Interviewer: The target is an HPt domain-containing protein from unclassified Spirochaetota: MKIEDYINRKALRERLEGDFNLFKELAQLFISDSPKLVSAVENAIGSKNSEKIGKTAHTIKGAIANFSAEKAYNAALDLEKIGKNSEFDKMERAFQSLQLEIENMREALKLLIEENNL

The starting minibinder is: MTEQERKRRAFARTYRKLLLLRLLIIREVLNNPDAEPLKDAFDEAFEAFIEEARANGIDDLSPS

A model of the two together, with the target as the first chain:
């Protein structure tokens, strides 16, 4: 996997001013919590609660925003819009896209932690 | 150091603290749904901070 396909590393380094310890703390929180954040979105879709779909998608979008992960961010944004507009026919595909991009983002974050450098 | 660069560094320092706080608040909502109003208040304040940064010529803090 190429990290740059999923995380804009230059933008992330500039945003954090190269503070690897801060990055590692942020990344470990996201890696730890993202399965629960994804499950919350899945549960909201299963209950067909349009407001809760929008809110849970908004929450995971906020968590993603820390990391210059444009693909994952846009997948969460799309699902947030779909939830707010009650477009239930689009939710399964949008959720699958979010799951894929979150998994790619998690792997890229793990690789960045292993490099021990931004 | 220029006035603009000094201003940018001040906004960037606050921004980095807010990034950590955002994730910790999100974790709190995962464990306690009654914390949702706290997260709503934080999101509002965070957006206000980003807008203030933009008004001062700093527009590279937000991903979108």

Designer: Every structure and binding outcome here is a computer prediction, not a measurement.

Interviewer: The first trial changes binder L to I at position 23, where leucine contacts target L26, L29, A63 and F67. Does the variant bind more tightly than the start?

Designer: No, less tightly, as predicted. Isoleucine touches only target L29 and F30, so its branching probably fits this hydrophobic patch poorly. The start remains the reference.

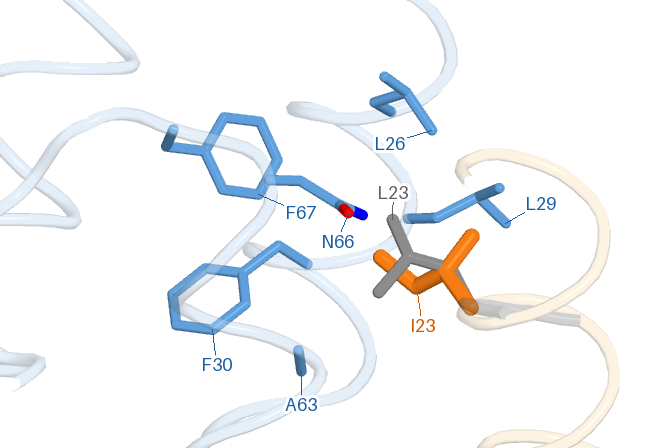
L to I at position 23, with the old side chain gray, the new one orange, and target residues including L26, L29 and F67 blue. The close-ups each come from a single predicted structure, whose polar contacts are dashed; the discussion ignores those that don't recur across predictions.

Interviewer: How do Y to F at position 15 and P to V at position 63 affect affinity? Tyrosine rests against target R15, proline against A65 and Y73.

Designer: They probably leave it unchanged. Phenylalanine keeps the contact with target R15, while valine only grazes proline's partners. Neither is kept.

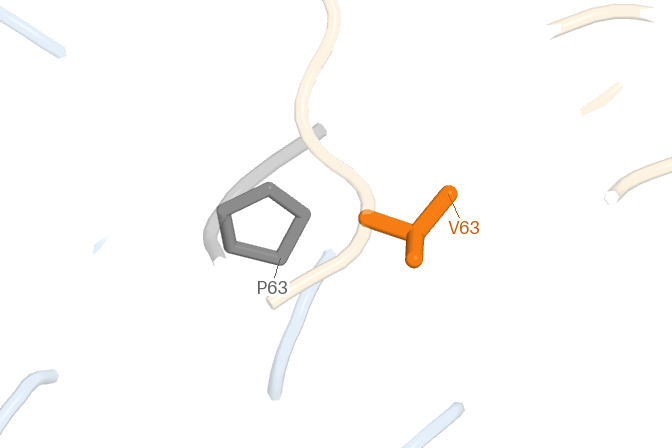
P to V at position 63, with the old binder overlaid on the new pose.

Interviewer: Predict the consequence of D to E at position 40, where aspartate brushes target K55.

Designer: Probably no change in engagement. The longer glutamate forms a salt bridge with that lysine, to no evident benefit. The reference stays.

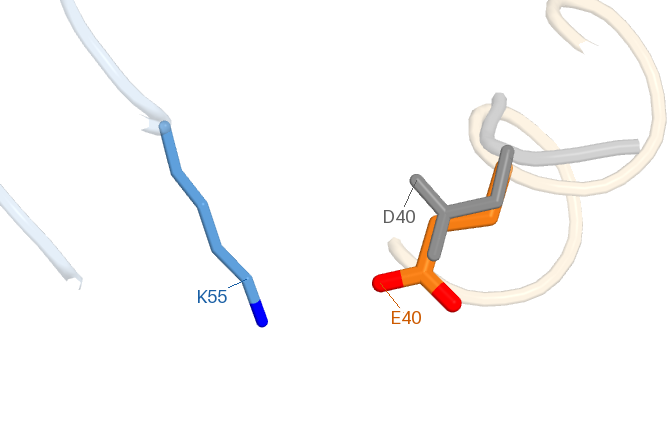
D to E at position 40, beside target K55.

Interviewer: What's the outcome of L to M at position 20 and L to V at position 30? The former leucine touches target L26, the latter D33, K36 and L37.

Designer: A predicted reduction in binding. Methionine adds target E25 and L29, while valine loses D33. Either change could be responsible, and both are dropped.

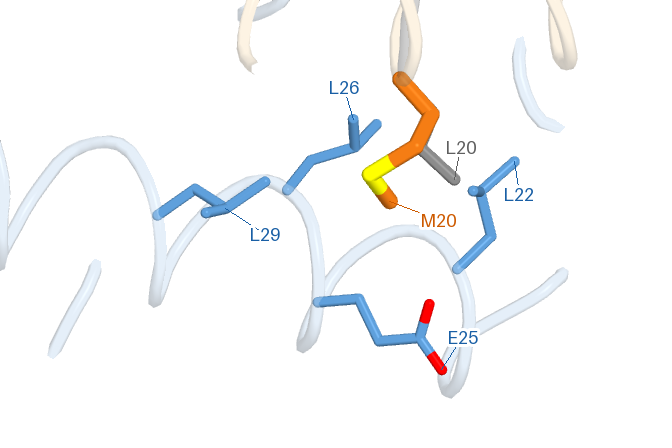
L to M at position 20, near target E25, L26 and L29.

Interviewer: Do R to V at position 22 and E to K at position 36 give better affinity? Arginine hydrogen-bonds to the backbone of target G62, and glutamate pairs with target K55.

Designer: No, far poorer predicted affinity. Valine loses the hydrogen bond, and lysine puts a positive charge beside target K55. Both plausibly hurt, and neither stays.

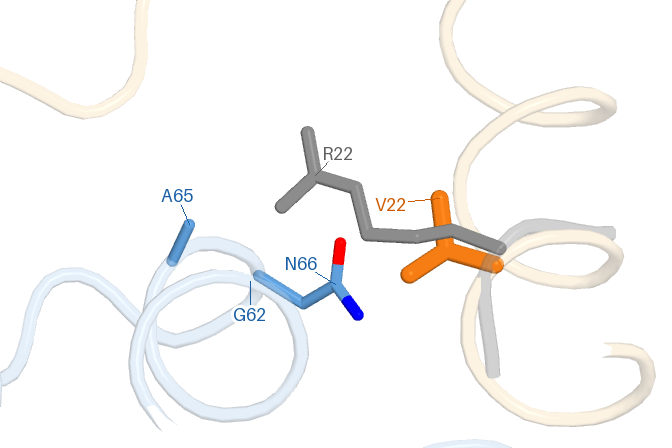
R to V at position 22, near target G62 and N66.

Interviewer: Does binding tighten with L to A at position 30 and S to Y at position 64? Leucine meets target D33, K36 and L37, and serine meets Y73.

Designer: No, modelled binding is about as tight. Alanine retains only target K36, while tyrosine adds A65 and a hydrogen bond to A69's backbone. Losses and gains may cancel. The reference stands.

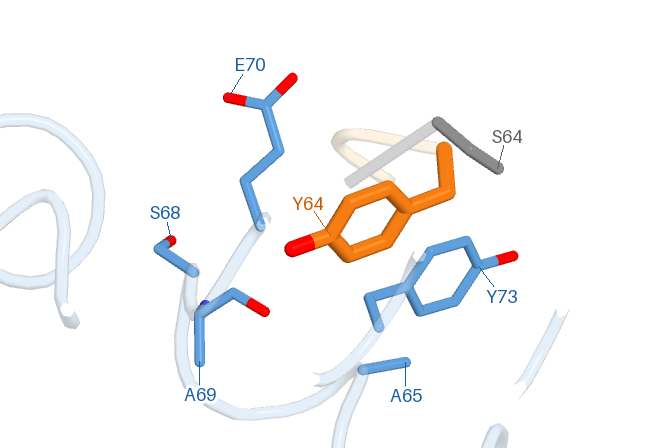
S to Y at position 64, near target A65, A69 and Y73.

Interviewer: Predict the consequence of changing that same leucine alone, L to F at position 30.

Designer: Probably much weaker engagement, so leucine stays. Phenylalanine touches only target K36. Alanine loses the same contacts in a neutral pair, so the ring's bulk may be the problem.

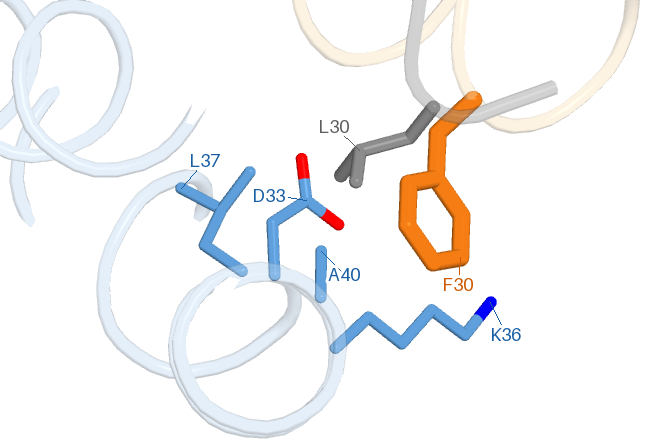
L to F at position 30, near target D33, K36 and L37.

Interviewer: What's the outcome of S to H at position 64, where the binder's tail touches target Y73?

Designer: A predicted improvement, giving a new reference. Histidine keeps that contact, while binder P63 loses target A65. A ring may suit the tyrosine better, though the contacts don't clearly explain the gain.

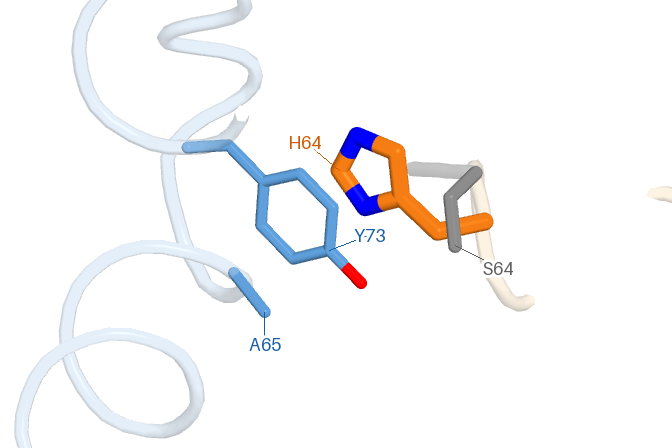
S to H at position 64, beside target A65 and Y73.

Interviewer: Does R to Y at position 22, replacing the arginine bonded to target G62, give better affinity?

Designer: No, poorer computed affinity, so arginine stays. Tyrosine touches target G62 without the hydrogen bond, and binder L19 loses its backbone bond to target N66. Those losses probably matter.

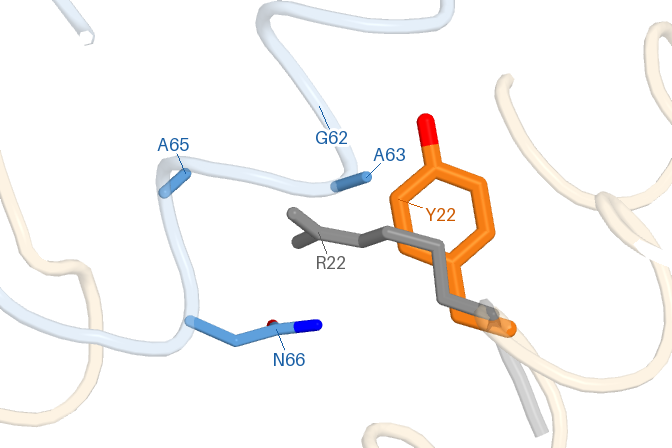
R to Y at position 22, near target G62 and N66.

Interviewer: Does binding tighten with R to K at position 16 and P to T at position 63? Arginine contacts target L16 and L22 and pairs with E17. Proline now touches target R15.

Designer: Yes, it is predicted to tighten, and both changes enter the reference. Lysine keeps the leucine contacts and salt bridge, while threonine grazes target A65. Binder H64 gains a backbone hydrogen bond to target R15, so the tail may sit better, but neither change is isolated.

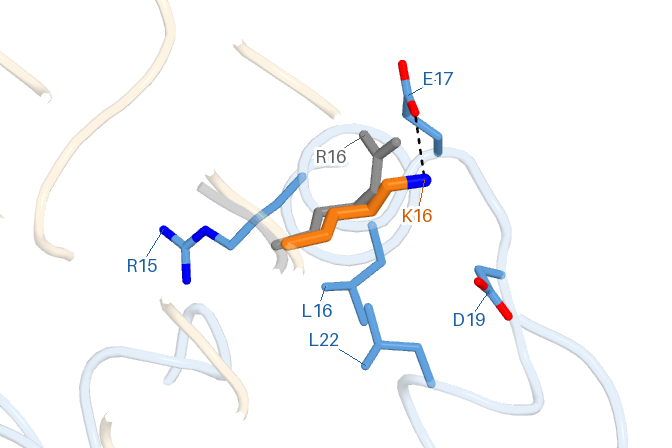
R to K at position 16, near target L16, E17 and L22.

Interviewer: How does affinity respond to replacing that lysine, K to Q at position 16, along with I to H at position 26? Isoleucine lies against target L37, T59, G62 and A63.

Designer: It probably falls sharply. Glutamine trades the salt bridge to target E17 for a hydrogen bond, and histidine retains only target T59. Lost charge pairing, lost hydrophobic packing or both could explain it. Neither is kept.

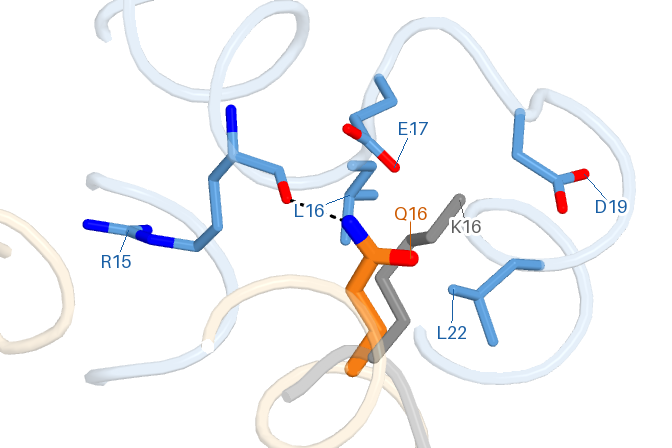
K to Q at position 16, near target R15, L16 and E17.

Interviewer: Predict the consequence of K to W at position 39, where lysine on the second helix touches target T59.

Designer: Probably no change in engagement. Tryptophan spreads over target H58, T59 and G62 and hydrogen-bonds to T59, yet the added contact brings no advantage. Lysine stays.

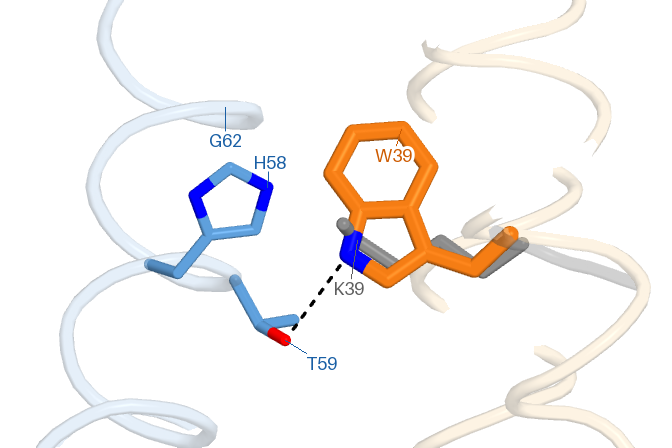
K to W at position 39, beside target H58, T59 and G62.

Interviewer: What's the outcome of Y to G at position 15 and R to M at position 22? Tyrosine now hydrogen-bonds to target R15, arginine to G62 and N66.

Designer: A predicted reduction in binding, so the reference holds. Glycine makes no lasting contact, and methionine only skims arginine's partners. The missing hydrogen bonds are a likely cause, and glycine may also loosen the helix.

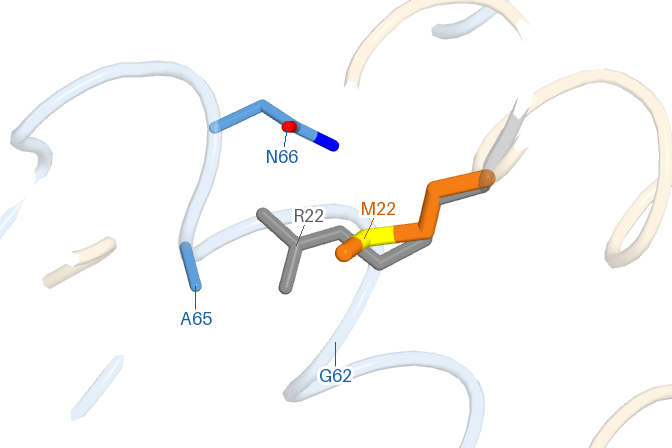
R to M at position 22, near target G62 and N66.

Interviewer: Do A to R at position 12 and D to E at position 43 give better affinity? Alanine hardly reaches target E17, and aspartate hydrogen-bonds to target H58.

Designer: Yes, better predicted affinity, and this becomes the reference. Arginine forms a salt bridge with target E17, while glutamate keeps the bond to H58 and also rests against it. Longer reach may help at either site.

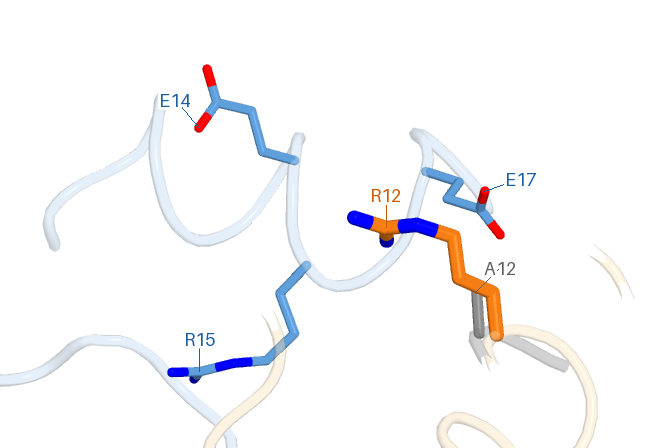
A to R at position 12, near target E14, R15 and E17.

Interviewer: Does binding tighten with L to F at position 20 and R to M at position 22? Leucine touches target E25 and L26, and arginine bonds to G62 and N66.

Designer: No, it is expected to loosen, and both are dropped. Phenylalanine shifts to target L26 and L29. Methionine again loses arginine's hydrogen bonds, a plausible cause that this pair cannot isolate.

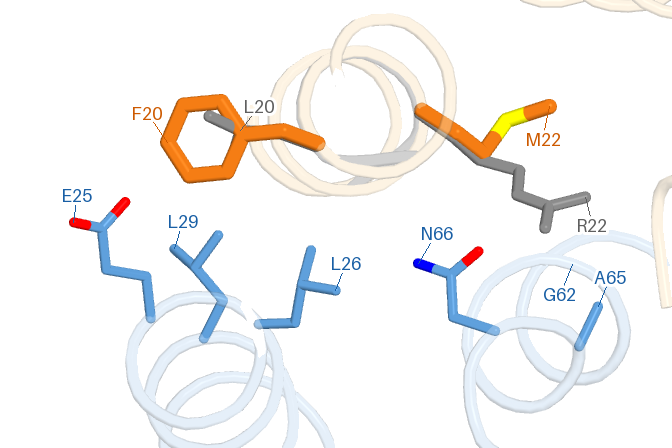
L to F at position 20 and R to M at position 22, near target L26, L29, G62 and N66.

Interviewer: How does R to N at position 27 affect affinity? Arginine forms a salt bridge with target D33.

Designer: It probably leaves it unchanged. Asparagine hydrogen-bonds to the same aspartate, which may be enough. The reference keeps arginine.

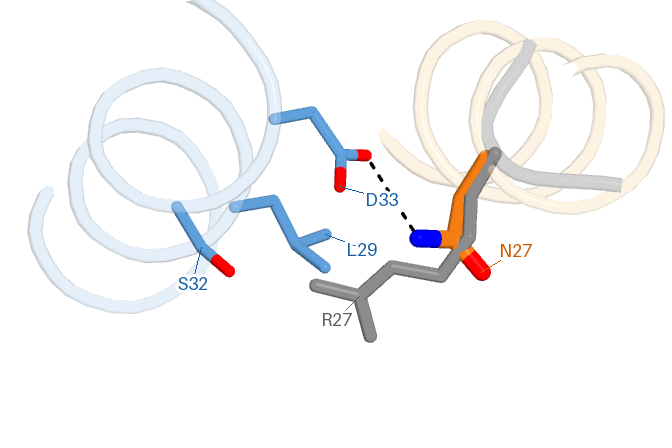
R to N at position 27, near target S32 and D33.

Interviewer: Predict the consequence of L to E at position 20, where leucine meets target E25 and L26.

Designer: Probably no change in engagement, and leucine stays. Glutamate still touches target L26 but sits near the like charge of E25. The contacts don't explain this tolerance.

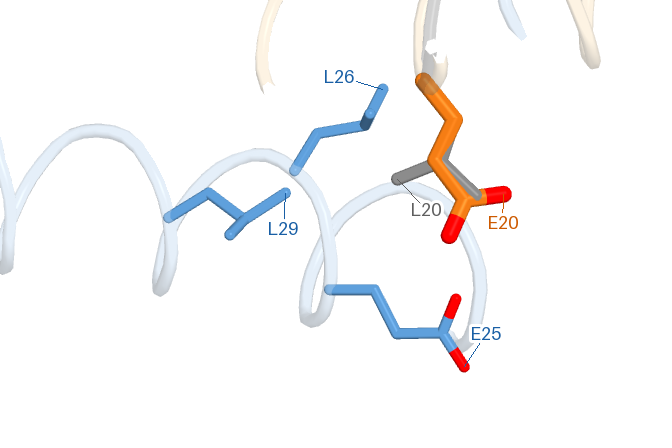
L to E at position 20, near target E25, L26 and L29.

Interviewer: What's the outcome of Y to M at position 15 and R to A at position 22? Tyrosine bonds to target R15, arginine to G62 and N66.

Designer: A reduction in modelled binding, so neither is kept. Methionine only brushes target R15, alanine makes no stable contact, and binder R12 loses its salt bridge. The lost polar contacts probably contribute.

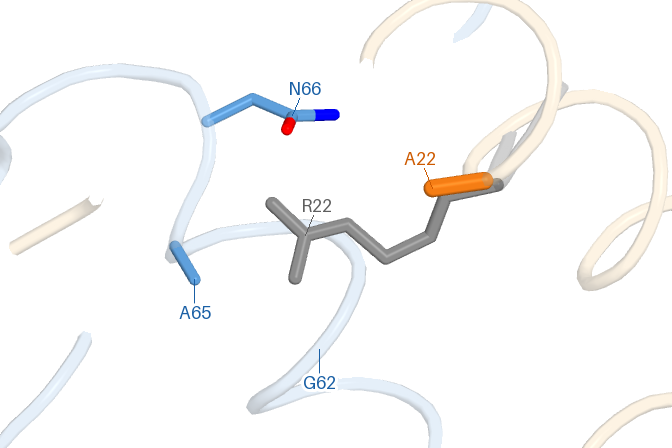
R to A at position 22, near target G62, A65 and N66.

Interviewer: Which design is best overall?

Designer: The one carrying R12, K16, E43, T63 and H64. It is predicted to bind far better than the start, with a confidently modelled interface: MTEQERKRRAFRRTYKKLLLLRLLIIREVLNNPDAEPLKDAFEEAFEAFIEEARANGIDDLSTH

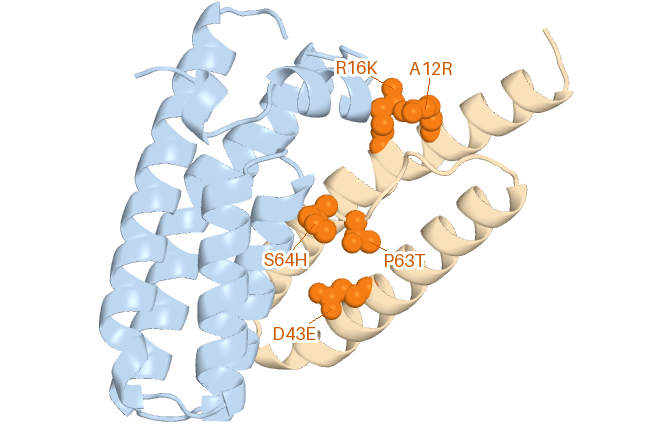
The final complex, with the target pale blue, the binder pale orange and side chains that differ from the start as orange spheres.

Interviewer: What does this target want from a binder?

Designer: The predictions favor a first helix with aliphatic side chains at its center: L23 against target L26, L29 and F67, and I26 against target L37, T59 and A63. Beside them they favor R22, hydrogen-bonding to target G62 and N66, since every variant replacing it fares worse.

The favored design also places positive charges at 12 and 16 beside target E17, an aromatic ring at 15 against target R15, glutamate at 43 by target H58 and histidine at 64 on target Y73. Of these, only the histidine's benefit is isolated.

Binder positions 20, 27, 39 and 40 each tolerate a substitution without gaining from it. The predictions argue against isoleucine at 23 and phenylalanine at 30 and, less certainly because they come from paired changes, against histidine at 26, a neutral residue at 16 and a positive charge facing target K55.